Q: A tryptophan sits where a nanobody's binding loops converge on its target, the preprotein translocase subunit SecA from Bacillota.

Target: MSLLEQWNAILEGKGLTQAQSEEFWNAYLAHEKGIYEDILSQKVENGVDTITGTVKSFGEKYELEPMLAIGFIDGIHTSLKEEPSLEEMTEESELNFTIDFEKLFLNMHKAKATWLHQIPLWNDILTKEQMKAIKAEYVSSVTVRVENKVGRNDPCPCGSGKKYKKCCIDKE

Starting nanobody: QVQLQESGGGLVQAGGSLRLSCAASGNTARINNMGWYRQAPGKEREFVAGIDYGGTTYADSVKGRFTISRDNAKNTVYLQMNSLKPEDTAVYYCAADDYPTGEEYWGQGTQVTVSS

Predicted starting complex, target first:
């Protein structure tokens, strides 16, 4: 079972009670915030915008088991300048990622991760103008998606009387 | 996998109060963000209030009048709406997002009508 498959099993809540899953996620979110604070601090203090090493060494740096290290990388991967493939990563896999901080800030808004995009260090990385533009881009993208999206269970716009998922969703 | 059910909507006179409930069911352990949106006739759907790991957030138009809360069972959020105005008339939607995958879930909506 790959590291990504192990992470996906955690996402599905396999083998945990509801209370155990809630305890895990509360701890993971706090830990993840700490990692982002370090990443932002390194950008501000040292101009570091990369994630380097191995999956194992990244995990050791942040006290994450390798499967959770892959979980963090999975969370940030769409905010990298070049998106990596995660499916075949092992503990020994090399990391050499460059963070796109504008994408990262936008993606934290898309994820509704207020505890992440409100980290004060953002004010030292992005200009006020950049932050305003990114927030506007997020608002625009959410408004368009909500207005234009036909829900899977909505009546199909073709007028058949069937649900969209059972009629026209596959004909796009 | 997550279903949202709103309740508590109805007709109320201006200045009155309503309490909306949204119960989440299914695989809810990753539901970290829950909130309320509303859509008045002829208008775009707008954010009303949200609650997540980082706390609560309110639209400017409802601050001081509306309060979002989450009970200890963690599967139900409430919107206490006080000092209601005719402008608050809308269909109110519960929304939830999972983290980190970002999958969105929406309720069917509940009508709130505020008469003068």
């Amino acid at each position: 079972m790959s590291l990504l498959e192990q992470w996906n099993a955690i996402l599905e809540g396999k083998g945990l009670t509801q209370a155990q899953s809630e305890e895990f996620w509360n701890a993971y979110l706090a830990h993840e915030k700490g990692i982002y604070e370090d990443i932002l601090s390194q950008k501000v203090e040292n101009g570091v915008d990369t994630i380097t090493g191995t999956v194992k060494s990244f995990g050791e740096k942040y006290e994450l088991e390798p499967m959770l290290a892959i979980g963090f990388i999975d969370g940030i991967h769409t905010s990298l300048k070049e998106e990596p493939s995660l499916e075949e990563m092992t503990e020994e896999s090399e990391l050499n990622f460059t963070i796109d901080f504008e994408k990262l800030f936008l993606n934290m808004h898309k994820a509704k991760a207020t505890w992440l995009h409100q980290i004060p260090l953002w004010n030292d990385i992005l200009t006020k103008e950049q932050m305003k533009a990114i927030k506007a881009e997020y608002v625009s993208s959410v408004t368009v998606r909500v207005e234009n999206k036909v829900g899977r269970n909505d009546p199909c716009p073709c007028g058949s009387g069937k649900k969209y998922k059972k009629c026209c969703i596959d004909k796009e | 996998q997550v279903q949202l059910q709103e309740s508590g909507g109805g007709l109320v006179q201006a200045g009155g109060s309503l309490r909306l409930s949204c119960a989440a069911s299914g695989n809810t352990a990753r539901i970290n963000n829950m909130g309320w949106y509303r859509q008045a006739p002829g208008k775009e759907r707008e954010f009303v209030a949200g609650i997540d790991y980082g706390g609560t957030t309110y639209a400017d138009s409802v601050k001081g009048r509306f309060t979002i809360s989450r009970d200890n069972a963690k599967n139900t959020v409430y919107l206490q709406m006080n000092s209601l105005k005719p402008e608050d008339t809308a269909v109110y939607y519960c929304a939830a997002d999972d983290y980190p995958t970002g999958e969105e879930y929406w309720g069917q909506g509940t009508q709130v009508t505020v008469s003068s």

With both chains numbered sequentially, that is the target's Trp115. What surrounds it?

A: A mostly helical surface, with hydrophobic Leu11, Trp25 and Leu29 alongside charged Glu32 and Lys112. Every structure and binding effect here is computed, not measured.

Q: Is the nanobody with Asn32 to Phe in CDR1 and Pro100 to Phe in CDR3 predicted to be the better binder?

A: Yes, predicted better, and it becomes the baseline. As the pose shifts, position 32 moves from the target's Trp115 to Trp25 and Leu29. Phe100 keeps proline's contacts with Leu11 and Trp25 and adds Trp7 and Tyr28. Aromatic rings probably cover this hydrophobic patch more fully.

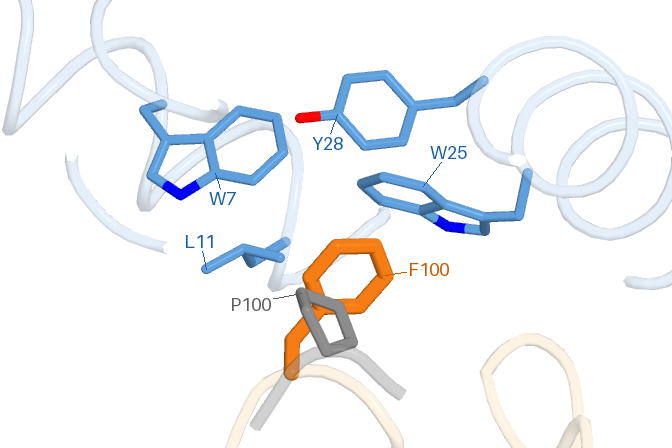
Pro100 to Phe near Trp7, Leu11, Trp25 and Tyr28, with the old side chain gray, the new orange and target residues blue. Each close-up shows one of several predicted models, with close polar atoms joined by dashes; the description keeps to bonds found in a majority of the models.

Q: Do Asn33 to Thr in CDR1, Tyr53 to Pro in CDR2 and Gly102 to Val in CDR3 weaken predicted binding?

A: No, they strengthen it, and all are kept. Thr33 adds a hydrogen bond to the target's Lys112 backbone. Pro53 gives up Leu29 but holds Trp115, and Val102 reaches Lys110 and Ala111, where glycine had no steady contact. The pose also moves, so no single mutation earns the credit.

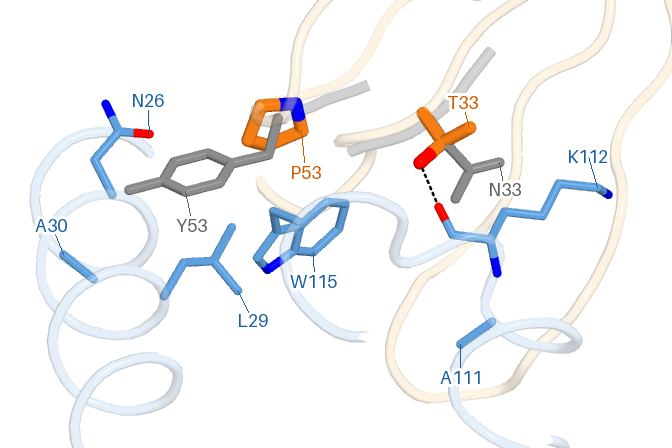
Tyr53 to Pro and Asn33 to Thr near Leu29, Lys112 and Trp115.

Q: How would you classify the effect of Val102 to Arg with Glu103 to Lys, both in CDR3?

A: Predicted binding is about unchanged, so the baseline stays. Arg102 still touches the target's Lys110 but loses Ala111. Position 103 makes no steady contact with either charge.

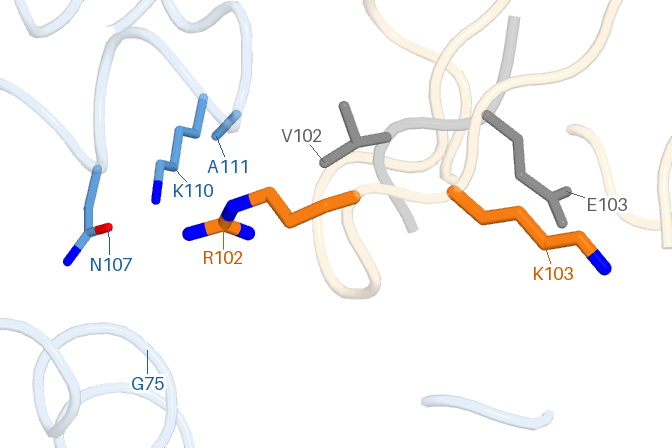
Val102 to Arg and Glu103 to Lys near Asn107, Lys110 and Ala111.

Q: Is the mutant with Thr33 to Phe and Asp97 to Tyr, in CDR3, the better binder?

A: No, predicted worse. Both rings lie against the target's Lys112, but Thr33's hydrogen bond disappears, as do the lysine's salt bridges with the binder's Asp97 and Glu104. Packing seems a poor substitute for charge pairing here.

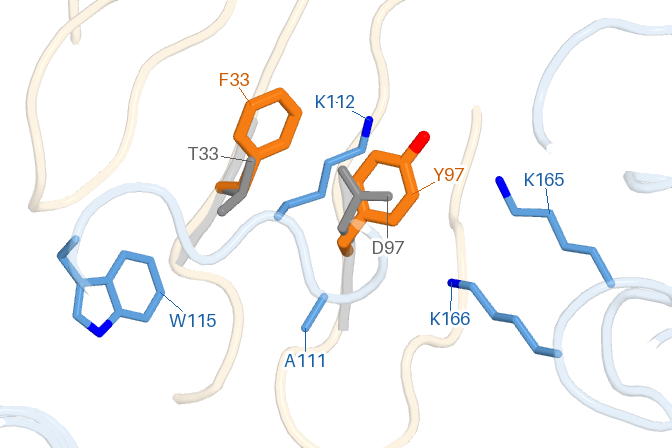
Thr33 to Phe and Asp97 to Tyr near Lys112 and Trp115.

Q: Do Arg30 to Glu in CDR1, Pro53 to Lys and Tyr99 to Asn in CDR3 weaken binding?

A: Yes, greatly, by prediction, and no reliable pose emerges. In the baseline, Arg30 touches the target's Leu11 and Trp25, and Pro53 touches Trp115. Tyr99 nestles among Leu29, Ala111, Trp115 and Leu116 while hydrogen-bonding to Glu32. Asparagine probably cannot fill that space, though the other mutations may contribute.

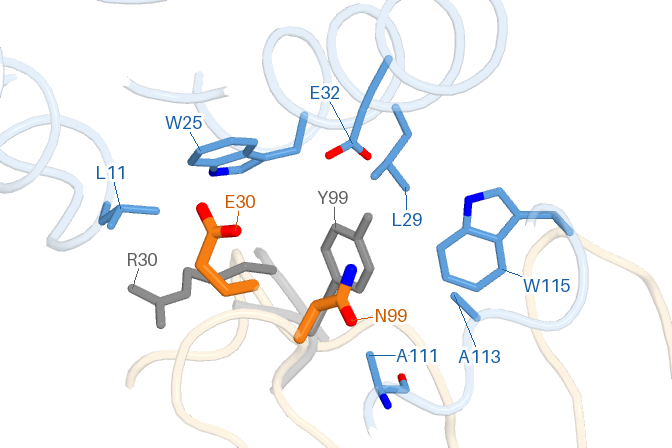
Tyr99 to Asn and Arg30 to Glu, overlaid on the earlier pose, near Leu11, Glu32 and Trp115.

Q: Do Thr33 to Ser, Asp52 to His in CDR2 and Phe100 to Gly leave binding increased, decreased or unchanged?

A: Decreased, the prediction says, with a different pose. Ser33 only grazes the target's Ala111, and His52 keeps Trp115 but lacks aspartate's hydrogen bond to Thr114. Gly100 makes a backbone hydrogen bond to Thr78, with no ring to cover the hydrophobic patch.

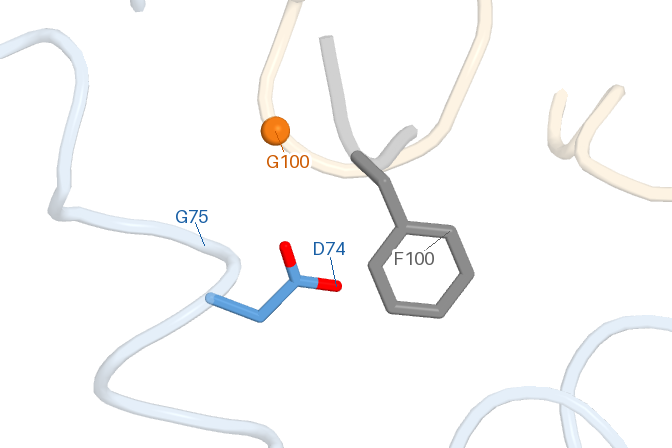
Phe100 to Gly near Asp74 and Gly75, with the old binder overlaid on the new pose.

Q: Is Arg30 to Gly with Val102 to Arg predicted to bind better?

A: Yes, and this is the new baseline. Gly30 gives up arginine's contacts, but the pose shifts: the binder's Asn27 now hydrogen-bonds to the target's Leu11 backbone, and its Ala29 backbone to Trp25. Arg102 hydrogen-bonds to Asn107, despite Lys110's like charge nearby. Thr28 and Thr33 of the binder lose their hydrogen bonds. Arg102 brought no gain alongside Lys103, so glycine may help by letting CDR1 resettle.

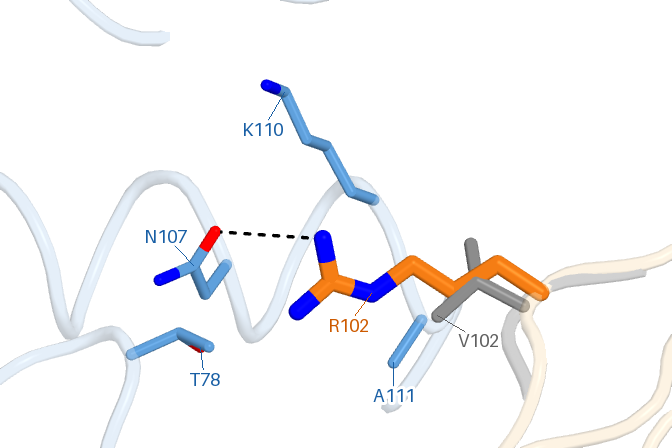
Val102 to Arg near Asn107, Lys110 and Ala111.

Q: Do Asn27 to Tyr in CDR1, Thr33 to Ile and Asp97 to Gly weaken predicted binding?

A: Yes, sharply. Tyr27 loses the target's Leu11 and Glu12, and Gly97 cannot form the Lys112 salt bridge. Ile33 sits more closely against Lys112 and Trp115, but the binder's Phe32 leaves Trp25 and Leu29. The new packing apparently cannot offset these losses.

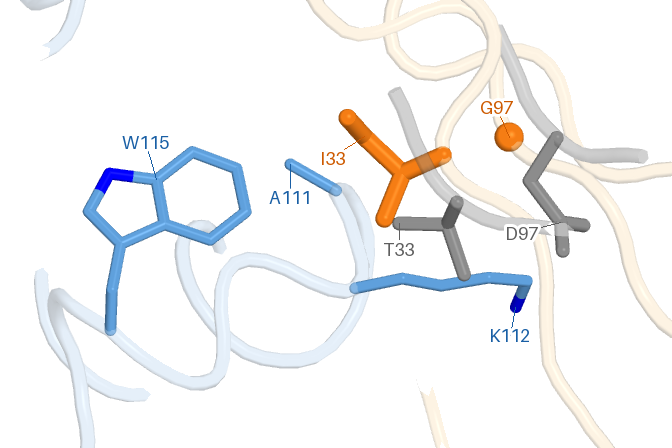
Thr33 to Ile and Asp97 to Gly near Ala111, Lys112 and Trp115.

Q: How do you classify Asn27 to Ser with Phe100 to Ile?

A: A large predicted decrease. Ser27 loses the hydrogen bond to the target's Leu11, and Ile100 keeps Leu11 and Trp25 but misses Trp7. Both shorter side chains may simply lack the reach.

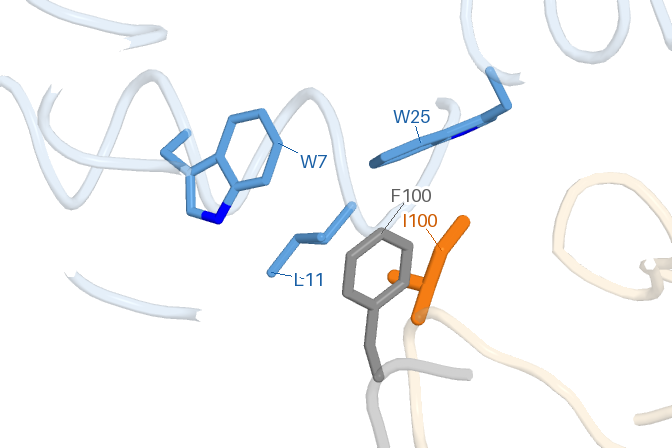
Phe100 to Ile near Trp7, Leu11 and Trp25.

Q: Does Phe32 to Ile, with Asp97 to Thr and Phe100 to Leu, make a better binder?

A: No, predicted far worse, in a different pose. Ile32 keeps the target's Trp25 but loses Leu29, while Leu100 trades both tryptophans for Asn8. Thr97 offers hydrogen bonds to Lys112 and the Lys110 backbone instead of a salt bridge. Hydrophobicity alone seems unable to replace the rings.

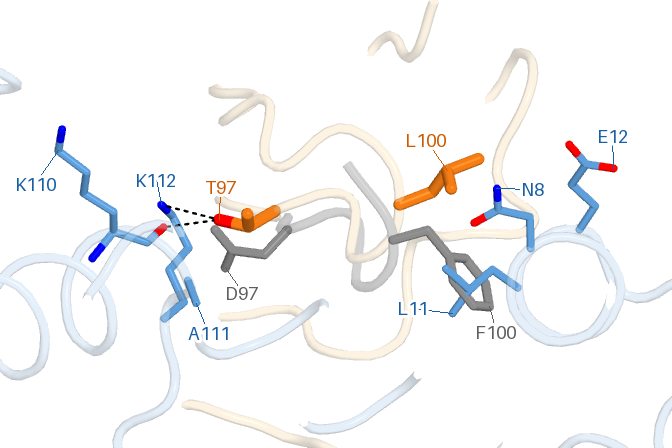
Phe100 to Leu and Asp97 to Thr near Leu11 and Lys112, with the old binder overlaid on the new pose.

Q: Do Pro53 to Leu, Phe100 to Pro and Arg102 to Gly weaken binding?

A: Yes, predicted binding falls steeply. Leu53 adds the target's Leu29, but Pro100 loses Trp7, and Gly102 leaves Asn107 and Lys110. The binder's Asn27 and Ala29 also lose their hydrogen bonds, suggesting that CDR1's seating depends on the other loops.

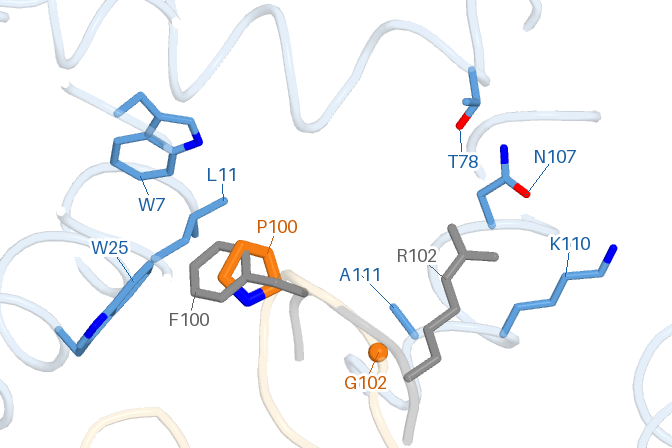
Phe100 to Pro and Arg102 to Gly near Trp7, Trp25 and Asn107.

Q: How would you classify Asp52 to Met, Tyr99 to Val and Arg102 to Glu?

A: Predicted binding is greatly decreased, with no trustworthy pose to inspect. The side chains that hydrogen-bond to the target's Thr114, Glu32 and Asn107 are all replaced. Glutamate might be expected to suit Lys110, but any benefit is hidden in this combination.

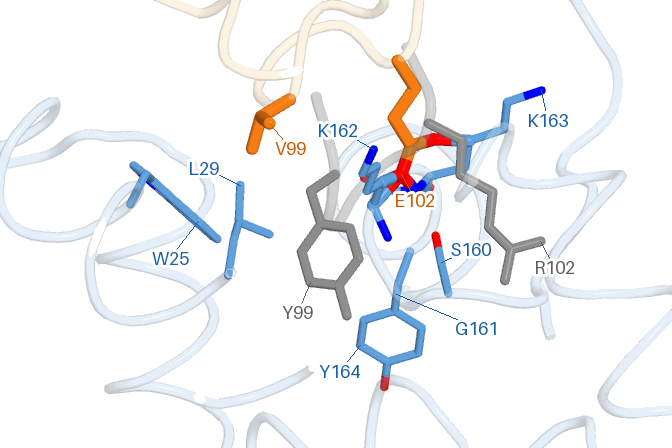
Tyr99 to Val and Arg102 to Glu with Trp25, Leu29 and Lys162.

Q: Is Phe100 to Met with Arg102 to Leu the better binder?

A: No, predicted much worse. Met100 reaches the target's Trp7, Leu11 and Asp74 but leaves Trp25. Leu102 rests on Lys110 and Ala111 without bonding to Asn107. Reaching Trp7 is apparently not enough.

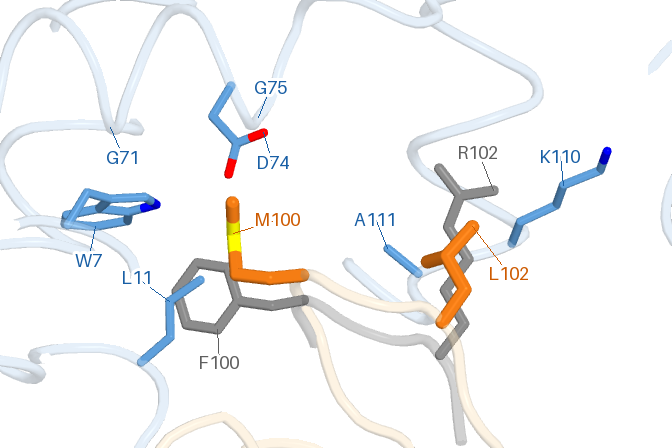
Phe100 to Met and Arg102 to Leu near Trp7, Leu11 and Lys110.

Q: Do Asn27 to Trp and Phe100 to Arg weaken predicted binding?

A: Yes, substantially. Trp27 moves from the target's Leu11 and Glu12 to Thr17 and Gln18. Arg100 hydrogen-bonds to the Leu11 backbone and touches Trp25, but loses Trp7. A charged group probably fits this hydrophobic patch poorly.

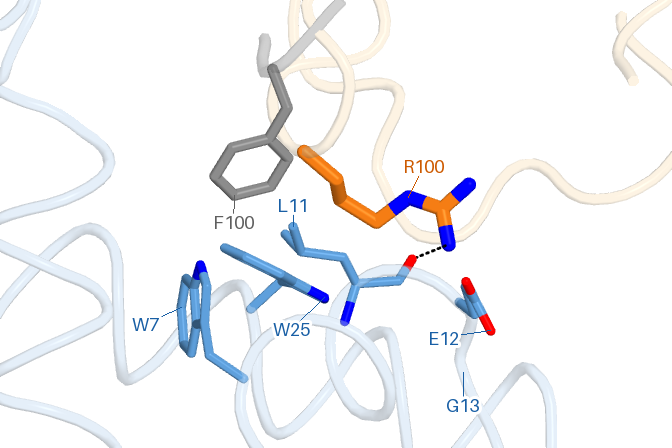
Phe100 to Arg near Trp7, Leu11 and Trp25.

Q: And how do you classify Phe100 to Arg with Arg102 to Tyr?

A: Strongly decreased in the prediction. Arg100 retains only the target's Trp25, and Tyr102 exchanges Asn107 and Lys110 for Ala111 and Lys166. The binder's Asn27 and Ala29 lose their hydrogen bonds. A ring at 102 does not seem to make up for one lost at 100.

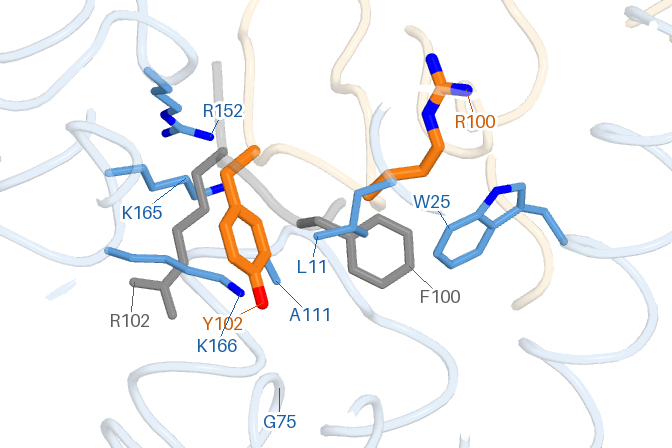
Arg102 to Tyr and Phe100 to Arg near Trp25, Ala111 and Lys166.

Q: Is the mutant with Thr33 to Val, Tyr99 to Leu and Glu104 to Tyr, in CDR3, predicted to bind better?

A: No, far worse, and its pose is too uncertain to read. Thr33 only brushes the target in the baseline, so the likelier costs are Tyr99's packing and bond to Glu32, and Glu104's salt bridge with Lys112.

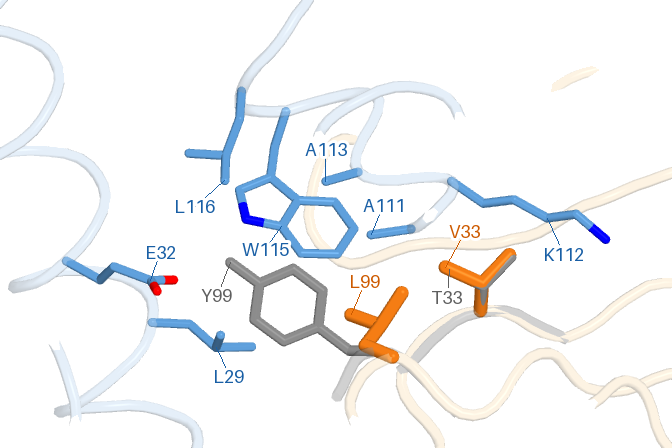
Tyr99 to Leu and Thr33 to Val, overlaid on the earlier pose, near Glu32, Lys112 and Trp115.

Q: Which design comes out best overall?

A: The one with Gly30, Phe32, Thr33, Pro53, Phe100 and Arg102, predicted to bind far better than the start, with a confidently modelled interface.

Final nanobody: QVQLQESGGGLVQAGGSLRLSCAASGNTAGIFTMGWYRQAPGKEREFVAGIDPGGTTYADSVKGRFTISRDNAKNTVYLQMNSLKPEDTAVYYCAADDYFTREEYWGQGTQVTVSS

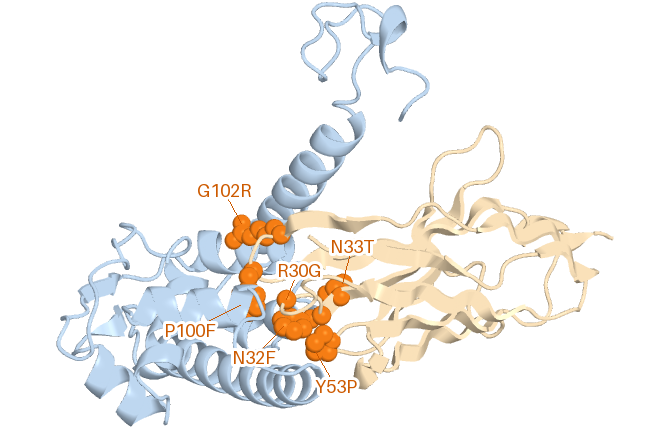
The final complex, target pale blue and binder pale orange, with side chains that differ from the start as orange spheres.

Q: What does this target want from a binder?

A: The predictions favor aromatic rings on its hydrophobic surface: Phe100 against Trp7, Leu11 and Trp25, Phe32 against Trp25 and Leu29, and Tyr99 beside Trp115, bonding to Glu32. They favor acidic Asp97 and Glu104 at the target's Lys112, and hydrogen bonds from Asp52 to Thr114, Asn27 to the Leu11 backbone and Arg102 to Asn107. Compact Gly30 and Pro53 suit this pose.

They disfavor aliphatic, tiny or charged replacements at 100, removing Tyr99's ring, and stripping Lys112 of its acidic partners. Because mutations always come in groups here, each preference is an inference.